Design review of an antibody Fv against a Granulicella aggregans acetyltransferase

The target is a RimJ/RimL family protein N-acetyltransferase from Granulicella aggregans.

Target sequence: MHIRNAKQEDIPHIVRLEHRHEFHTFIGTWPEAKHAKTFADEDSAYLVVEDDEQEVVGYAILLGVASTDQSIELKRVVISAPGQGHGKQLLHFIANRVFNEYKAHRLFLDVYETNPRAKHVYATFGFAVDGVLREAAFRDGHFYSMTLMSILDREYHARHSTGA

Starting Fv, numbered sequentially along each chain: VH: QVQLVQSGAEVKKPGASVKVSCKASGYTFLDHGIHWVRQAPGQGLEYMGWILPKYGLTNYAQKFQGRVTMTRDTSISTVYMEVRRLRSDDTAVYYCATSLETTSVWGQGTLVTVSS VL: DIVMTQSPSSLSASVGDRVTITCRASQNGPIDVHWYQHEPGKAPKLLIYAADLLAGGVTSRFSGSGSGTDFTLTISTLQPEDFATYYCLQVSKDPFTFGGGTKVDIK

Predicted complex (target, then binder):
């Protein structure tokens, strides 16, 4: 598994991954034009995950990387390759980027109520629950609540380290 | 290149105090916590606590509350761990470590012997 | 404090054996566990972090599994250099706590 900064040519692959139906109730979706605009924004960062055959099997979007509040949102995390701990590895890479390279104070995210597995992964990593966003997402005629979670720089640095 | 170098072995009497230093190099000192672990002869590893050099924040295991103080001097990239009111069962090798995951760099250990 | 109960406390095994070591946390909740190898005269060596992720430079014959309160370290094919004491460490609730250790001896 290899994690790198996204390139513009990755955008079609990212859109394809994002629209797979197994993610239907776990993530929002954007049209390709919105991905292209966000990718070009200096306040955003895109990461891609490649398998050993260099196929794009996941991606992540960070928003607010230049924020004066030093609070970065993990807007989206998608992994299509099952097993092998790829989601955890990506989370560790993201947190290292956020706290050691961007020098942020806070990393936060929303988890759909339909995704208890992701909530467990974030809680085990050290994210705390900030609150519940009551019925904040509308999908396929249904309203879903989301759990707002965050981890602070001091909490990250007490528990985690960068890889060599 | 990451290194933690600890102060040398010490022999103390019961009731005294010991202060072990841990000097860090090869990384940004303020960006990572420093953890302290000890091992008494014939015993397992025992977690003591952590310090965050950037903030001076500490957390101590219950067993050590009130007897252990961790401090730092950011100007020389050094943390200190002091154990007060030493007892014979505080005889151990004391380790500092930069991290407990992914890349784990440990100091060489400091033997503290408490004997009358 | 969370108590990590490690089992067995010791075992005897031969080169080539499959070895399984377990840890159980005394409390429910999100528990993150690391595994260490400790040889006399050396600092502890990280093998597994986040329950199942292999640390850098560690041979793939080591693997971790588990969630909730029950965690397992497995050595698929024991080698001469693997005779050591192994510890689990929980890092989810302050203070962090080690298991009691498992000494793996040559049979």
């Amino acid at each position: 598994m290899h994690i790198r900064n996204a390139k513009q040519e990755d955008i079609p692959h990212i859109v394809r991954l994002e629209h797979r139906h197994e993610f239907h109730t776990f993530i929002g979706t954007w049209p390709e034009a919105k991905h292209a605009k966000t990718f070009a924004d200096e306040d955003s960062a895109y990461l891609v995950v490649e398998d050993d055959e260099q196929e794009v099997v996941g991606y992540a979007i960070l928003l607010g990387v230049a924020s004066t509040d030093q609070s970065i949102e993990l807007k989206r995390v998608v992994i299509s390759a099952p097993g092998q701990g790829h989601g955890k590895q990506l989370l560790h890479f993201i947190a290292n980027r956020v706290f050691n390279e961007y020098k942020a104070h806070r990393l936060f995210l929303d988890v759909y109520e339909t995704n208890p597995r992701a909530k467990h992964v974030y809680a085990t990593f050290g994210f705390a629950v900030d609150g519940v966003l009551r019925e904040a997402a509308f999908r396929d005629g249904h309203f879903y609540s989301m759990t707002l979670m965050s981890i602070l720089d001091r909490e990250y640095h007490a528990r985690h380290s960068t890889g060599a | 290149q990451v290194q933690l170098v600890q102060s040398g072995a010490e022999v103390k009497k019961p009731g005294a105090s010991v202060k072990v230093s841990c000097k860090a190099s090869g990384y940004t000192f303020l960006d990572h916590g420093i953890h302290w672990v000890r091992q008494a002869p014939g015993q397992g590893l025992e977690y003591m606590g952590w310090i965050l050099p950037k903030y001076g924040l500490t957390n101590y295991a219950q067993k050590f509350q009130g007897r252990v103080t961790m401090t730092r001097d950011t100007s020389i990239s050094t943390v200190y761990m002091e154990v007060r009111r030493l007892r014979s069962d505080d005889t151990a090798v004391y380790y500092c470590a930069t991290s407990l995951e992914t890349t784990s760099v440990w100091g060489q250990g400091t033997l503290v012997t408490v004997s009358s | 404090d969370i108590v990590m109960t490690q089992s067995p406390s010791s075992l005897s095994a031969s080169v080539g054996d499959r070895v399984t070591i377990t840890c159980r946390a005394s409390q429910n909740g999100p528990i993150d566990v690391h595994w260490y190898q400790h040889e006399p005269g050396k600092a502890p060596k990280l093998l597994i972090y986040a329950a199942d992720l292999l640390a850098g430079g560690v041979t793939s014959r080591f693997s971790g599994s588990g969630s909730g309160t029950d965690f397992t370290l497995t050595i698929s094919t024991l080698q001469p250099e693997d005779f050591a004491t192994y510890y689990c460490l929980q890092v989810s609730k302050d203070p962090f706590t080690f298991g009691g250790g498992t000494k793996v001896d040559i049979k």

All structures and binding effects here are computed predictions, not measurements.

The first mutant is heavy W50F, in CDR-H2, where the tryptophan rests against target A158. The prediction for this swap: a worse binder. Phenylalanine still reaches A158, but its smaller ring probably covers less of that helical surface.

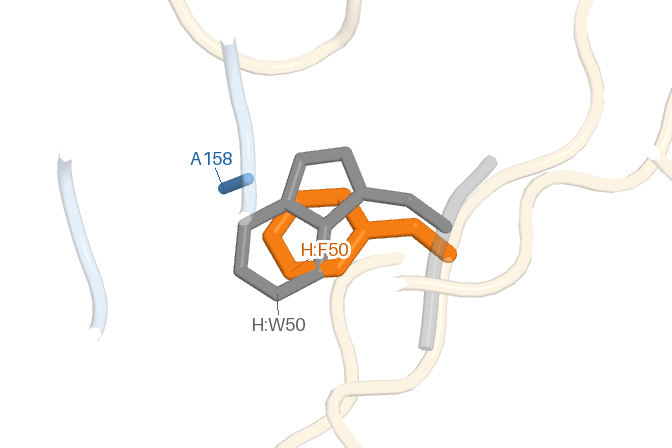
Heavy W50F beside target A158, with the old side chain gray, the new one orange and the target blue. Each close-up shows one of several predicted models, with close polar atoms joined by dashes; the description keeps to bonds found in a majority of the models.

The next mutant combines heavy L57F with light Y49H/S92A. Heavy L57 lies against target R154, light Y49 against target H92, and light S92 grazes target T124 and R159. Against the running best, still the starting design, this variant loses heavily on predicted affinity. No reliable bound arrangement emerges, so the loss cannot be traced to one swap.

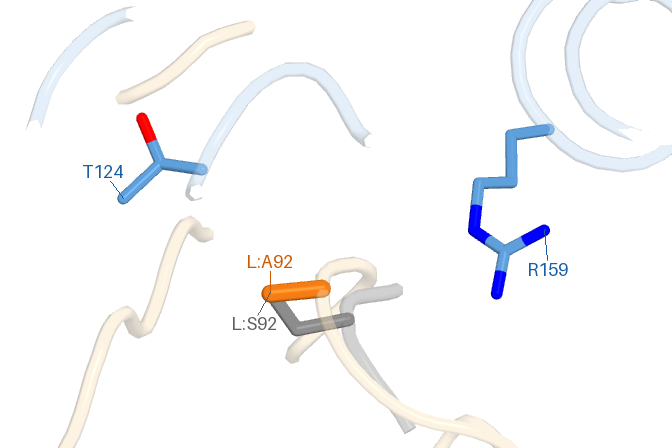
Light S92A with target T124 and R159.

Heavy W50V puts a small, branched side chain in place of the tryptophan on target A158. The likely effect is that modelled binding gets weaker. Valine makes no lasting contact with the target. Together with the phenylalanine result, this suggests that the position needs the reach and breadth of a large ring.

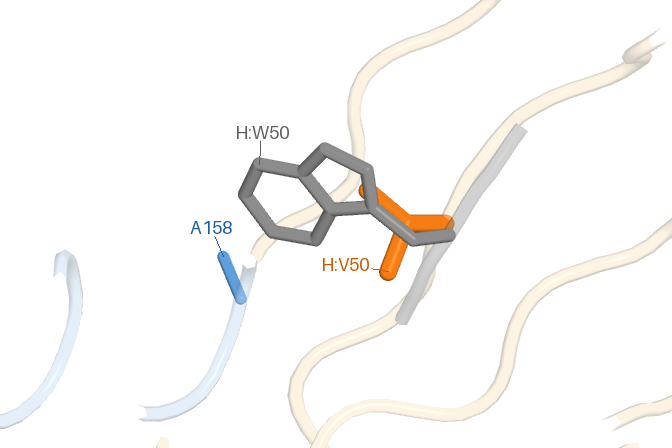
Heavy W50V with target A158.

Heavy Y55Q/S99G comes together with light S92T. Heavy Y55 hydrogen-bonds to target D153, heavy S99 skims target S161, and light S92 skims target T124 and R159. With these swaps in place, the binder is expected to bind better, and it becomes the running best. Heavy Q55 gives up the hydrogen bond and heavy G99 stays marginal, but light T92 makes a backbone hydrogen bond to target R159, and heavy H32 settles against target S161. The gain may come from a closer fit around target R159 to S161, though this mutant alone cannot apportion the credit.

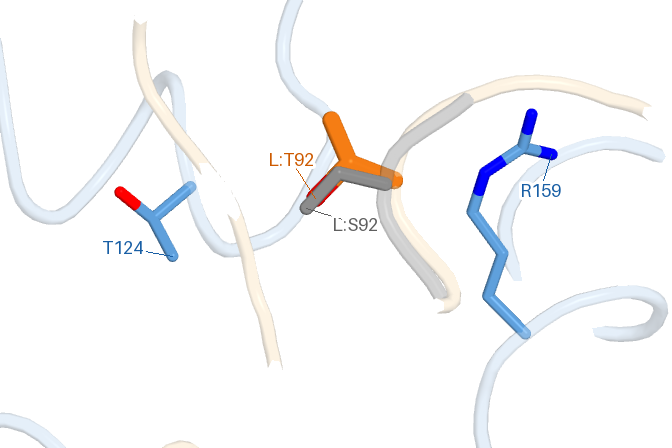
Light S92T with target T124 and R159.

Heavy E101D shortens an acidic side chain in CDR-H3. The glutamate hydrogen-bonds to target H92, H160 and the backbone of S161, and also leans on H160. The E101D form is predicted to grip the target more tightly and is carried forward. Aspartate keeps those contacts and adds hydrogen bonds to target S161, one through its own backbone. The shorter, less flexible side chain probably draws the loop nearer while still serving both histidines.

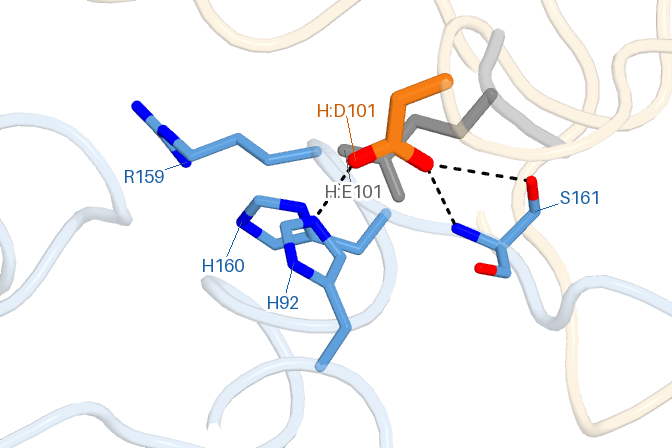
Heavy E101D among target H92, R159, H160 and S161.

In heavy D31Q/L100Y/T102L, the original D31 forms a salt bridge with target K103 and touches target N100. Heavy L100 brushes target S161, and heavy T102 lies loosely by target H92 and S161 to G163. Carrying these swaps, the modelled binder is probably weaker than the running best. Heavy Q31 has only a backbone bond to target H157, and the other two new residues make little or no contact. Heavy D101 loses its bonds to both target histidines, and heavy G33 its backbone bond to target H157. Both the missing salt bridge and a disturbed CDR-H3 could contribute.

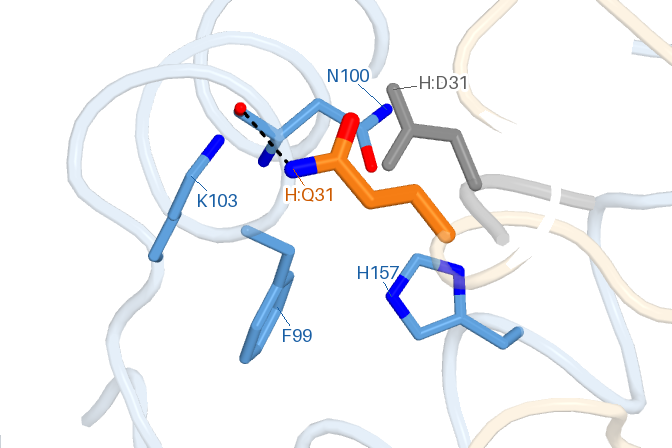
Heavy D31Q with target F99, N100, K103 and H157.

Heavy L52T/T103D is paired with light L53Y. Heavy L52 covers target R154, H157 and A158, heavy T103 is just within reach of target S161 to G163, and light L53 sits on target G85, K88 and Q89. The computed verdict: a much worse binder. The complex has no dependable structure to inspect. Replacing two well-seated leucines is a plausible cause, but the added charge could matter too.

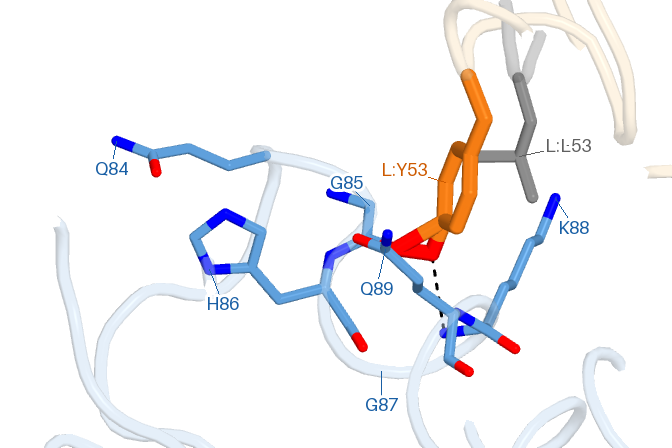
Light L53Y beside the target stretch from Q84 to Q89.

Heavy H32Y/L57I/T102N alters all three heavy CDRs. Heavy H32 rests on target S161 and T162, heavy L57 on target R154, and heavy T102 is at the edge of contact. Against the running best, this variant loses badly on predicted affinity. Heavy Y32 retains only target T162, heavy I57 hardly reaches target R154, and heavy N102 just grazes target S161. Heavy D101 lets go of target H92, and heavy D31 of target N100. These small losses may add up.

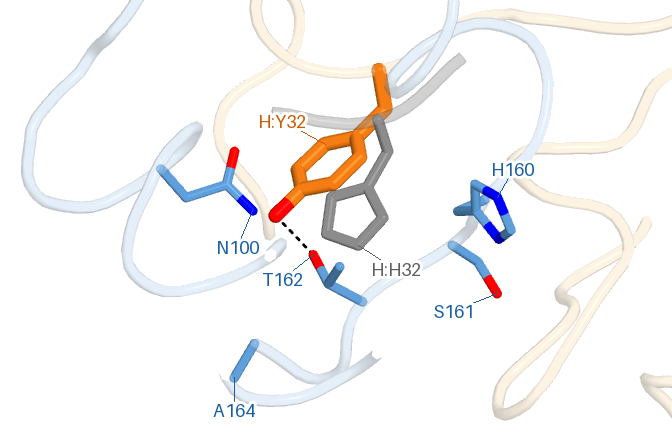
Heavy H32Y with target N100, H160, S161, T162 and A164.

Light Y49N changes a framework tyrosine that lies against target H92. The likely effect is that modelled binding gets much weaker. Asparagine scarcely reaches the histidine, and heavy D101 loses its bond to that same residue and its backbone bond to target S161. New contacts from heavy T103 to target S161 and T162 do not compensate. The tyrosine ring may hold target H92 where the aspartate can reach it.

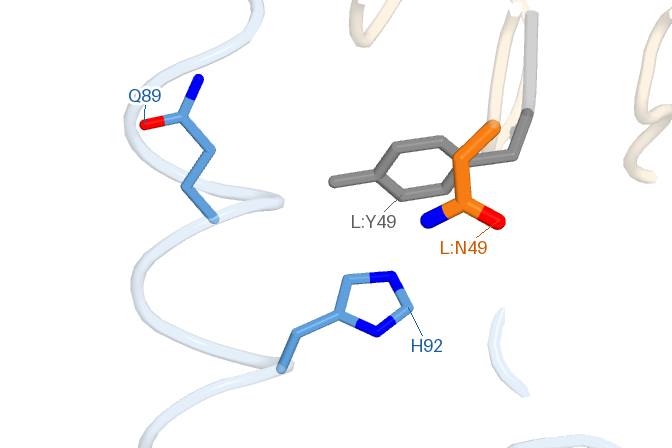
Light Y49N with target Q89 and H92.

Heavy G99S restores the starting serine in CDR-H3, where the glycine has only fleeting contact with target S161. With G99S in place, the binder is expected to bind far worse. Serine presses on target S161 and heavy H35 gains a bond to the backbone of target A158, yet heavy D101 loses target H92 and heavy D31 loses target N100. Glycine probably permits a loop shape that positions the aspartate. It matters in this background, so it may also account for part of the earlier triple swap's gain.

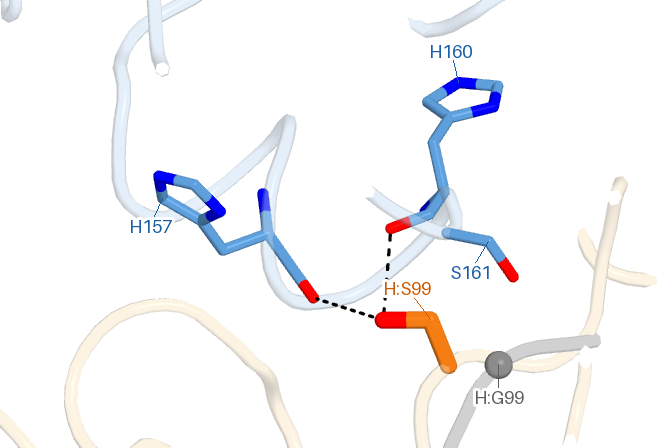
Heavy G99S with target H157, H160 and S161.

Heavy D31R/T102N is joined by light D32M. Heavy D31 pairs with target K103, heavy T102 makes only glancing contacts, and light D32 sits against target T124. This form is predicted to grip the target far less tightly. Heavy R31 bonds to the backbones side of the site, reaching the main chain of target F99, but brings a positive charge close to target K103. Light M32 spreads over target T124, F125 and H160, while heavy N102 has no stable contact. Heavy H32, G33 and D101 lose their holds on target S161, H157 and H92, respectively. Charge repulsion is a reasonable suspect, though it is not isolated here.

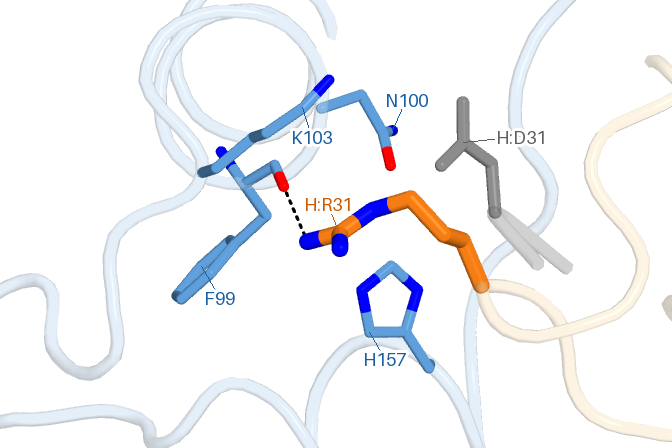
Heavy D31R with target F99, N100, K103 and H157.

Heavy D101G removes the side chain that bonds to target H92, H160 and S161. Carrying D101G, the modelled binder is probably weaker than the running best. Glycine only brushes target S161, and heavy D31 and H32 each lose a contact. Heavy T103 picks up target T162 and light T92 bonds to the backbone of target T124, but these apparently cannot replace the aspartate's network.

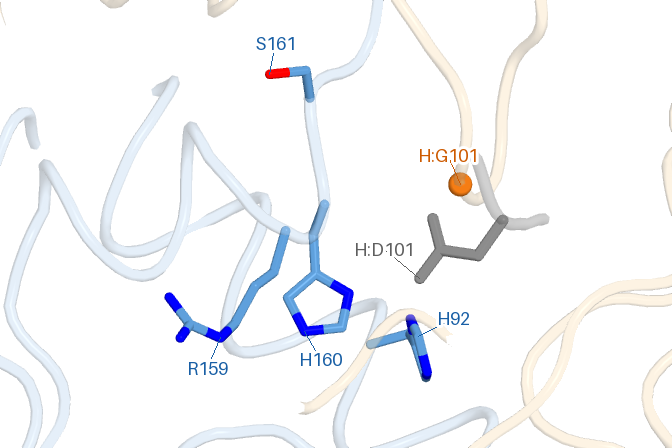
Heavy D101G among target H92, R159, H160 and S161.

Light P30L replaces the CDR-L1 proline that nestles against target A123 and T124. The prediction: a much worse binder. Leucine contacts target H120 and A123 and leaves T124, while heavy D31, H32 and L57 all lose contacts. A compact, rigid proline probably suits this helix face, and the longer side chain may tilt the whole Fv.

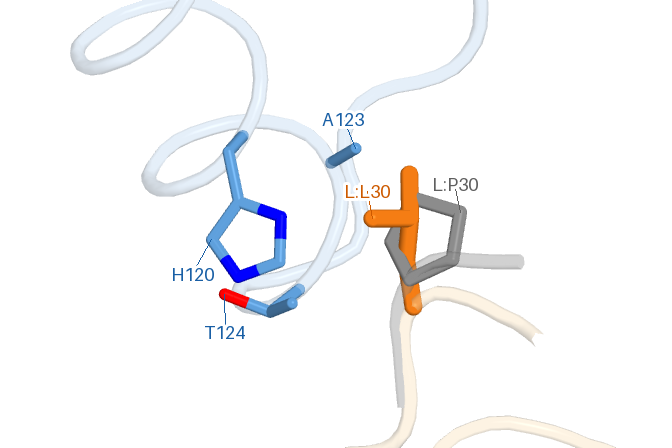
Light P30L with target H120, A123 and T124.

Light A50V enlarges a CDR-L2 residue whose backbone hydrogen-bonds to target K88. Against the running best, the variant loses by a wide margin on predicted affinity. It yields no trustworthy binding mode. One inference is that there is little room for more than a methyl group while the backbone sits this close.

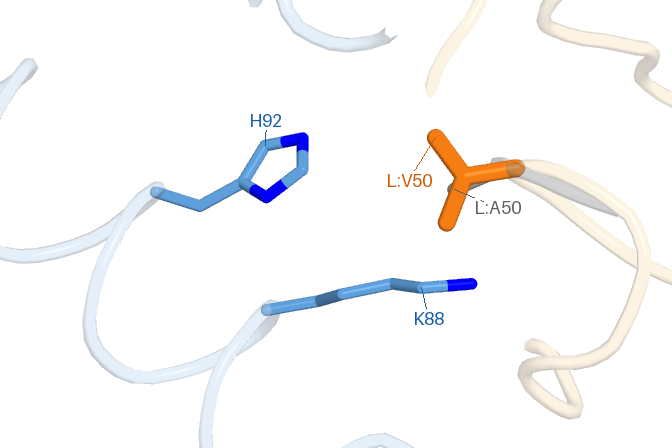
Light A50V laid onto the earlier design's pose, with target K88 and H92.

Heavy T102L now appears alone, replacing the threonine that lightly touches target H92 and S161 to G163. The likely effect is that modelled binding gets weaker. Leucine fits against target H92 and T162, but heavy D101 loses its bond to target H92. That bond also disappears in the earlier mutants with leucine or asparagine here, so threonine may help keep the neighbouring aspartate in place.

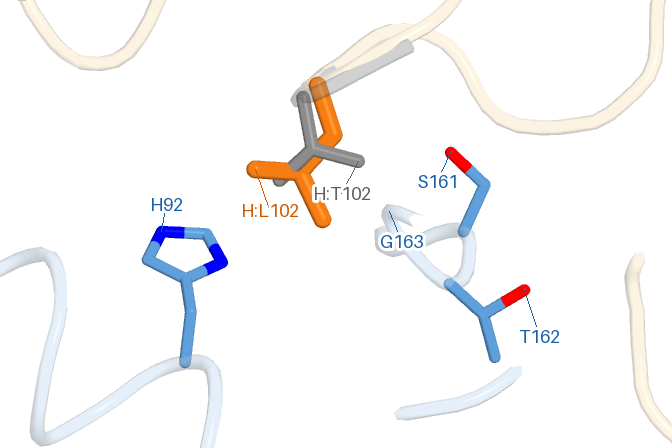
Heavy T102L with target H92, S161, T162 and G163.

Heavy L100N/T102L is combined with light A50W. Both original heavy residues are peripheral, near target S161, and light A50 makes the backbone bond to target K88. With these swaps in place, the binder is expected to bind much worse. The tryptophan keeps that bond, adds one to target T124, and contacts target K88, L91, H92, V121 and F125. However, the Fv shifts, the new heavy residues contribute little contact, and heavy D101 loses two bonds to target S161. Bulk at light position 50 may displace the binder, although the other swaps share the suspicion.

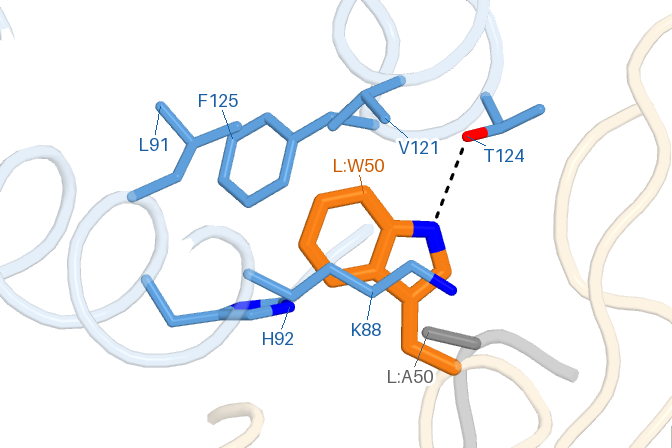
Light A50W among target K88, L91, H92, V121, T124 and F125.

Heavy D101N keeps the size but removes the charge of the residue bonded to target H92, H160 and S161. The D101N form is predicted to grip the target less tightly. Asparagine retains target H160 and bonds to the backbones of target R159 and S161, but misses target H92, and heavy D31 slips off target N100. Across the four residues seen here, a carboxylate seems necessary to engage both histidines, with aspartate the better length.

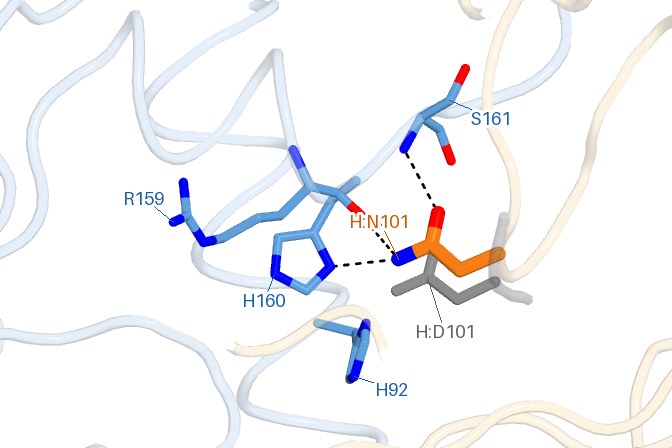
Heavy D101N among target H92, R159, H160 and S161.

The best design overall carries heavy Y55Q/S99G/E101D and light S92T. It is predicted to bind better than the start, with a confidently modelled interface.

Final sequence: VH: QVQLVQSGAEVKKPGASVKVSCKASGYTFLDHGIHWVRQAPGQGLEYMGWILPKQGLTNYAQKFQGRVTMTRDTSISTVYMEVRRLRSDDTAVYYCATGLDTTSVWGQGTLVTVSS VL: DIVMTQSPSSLSASVGDRVTITCRASQNGPIDVHWYQHEPGKAPKLLIYAADLLAGGVTSRFSGSGSGTDFTLTISTLQPEDFATYYCLQVTKDPFTFGGGTKVDIK

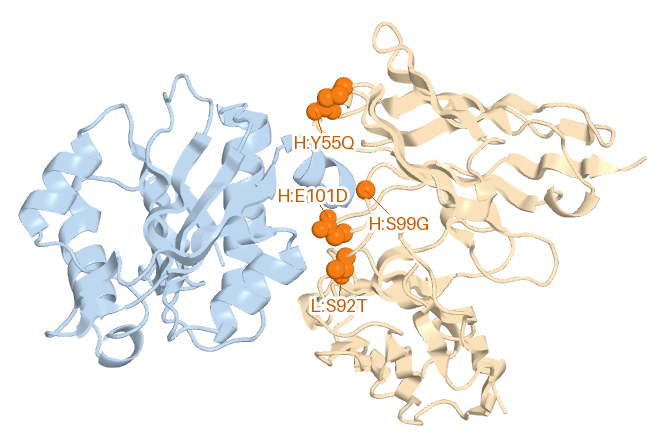
The whole final complex, with the target pale blue, the binder pale orange and the side chains that differ from the start as orange spheres.

For this target, the predictions favor a short acid at heavy 101 to link target H92, H160 and S161, supported by glycine at heavy 99, threonine at heavy 102 and the light Y49 ring against target H92. They also favor a large aromatic at heavy 50 over target A158, proline at light 30 on target A123 and T124, and a small residue at light 50 beside target K88.

The remaining contacts are less directly tested but worth keeping. Heavy L52 and L57 cover the target helix around R154, light L53 covers target G85 to Q89, and heavy H32 and light F96 lie against target S161 and R159, respectively. The acids heavy D31, light D52 and light D94 pair with target K103, K88 and R159 in turn. The predictions argue against shrinking the contacting aromatics, adding bulk at light 30 or 50, and probably placing positive charge near target K103. Above all, they disfavor swaps that gain local contact at the cost of the hydrogen bonds around heavy D101.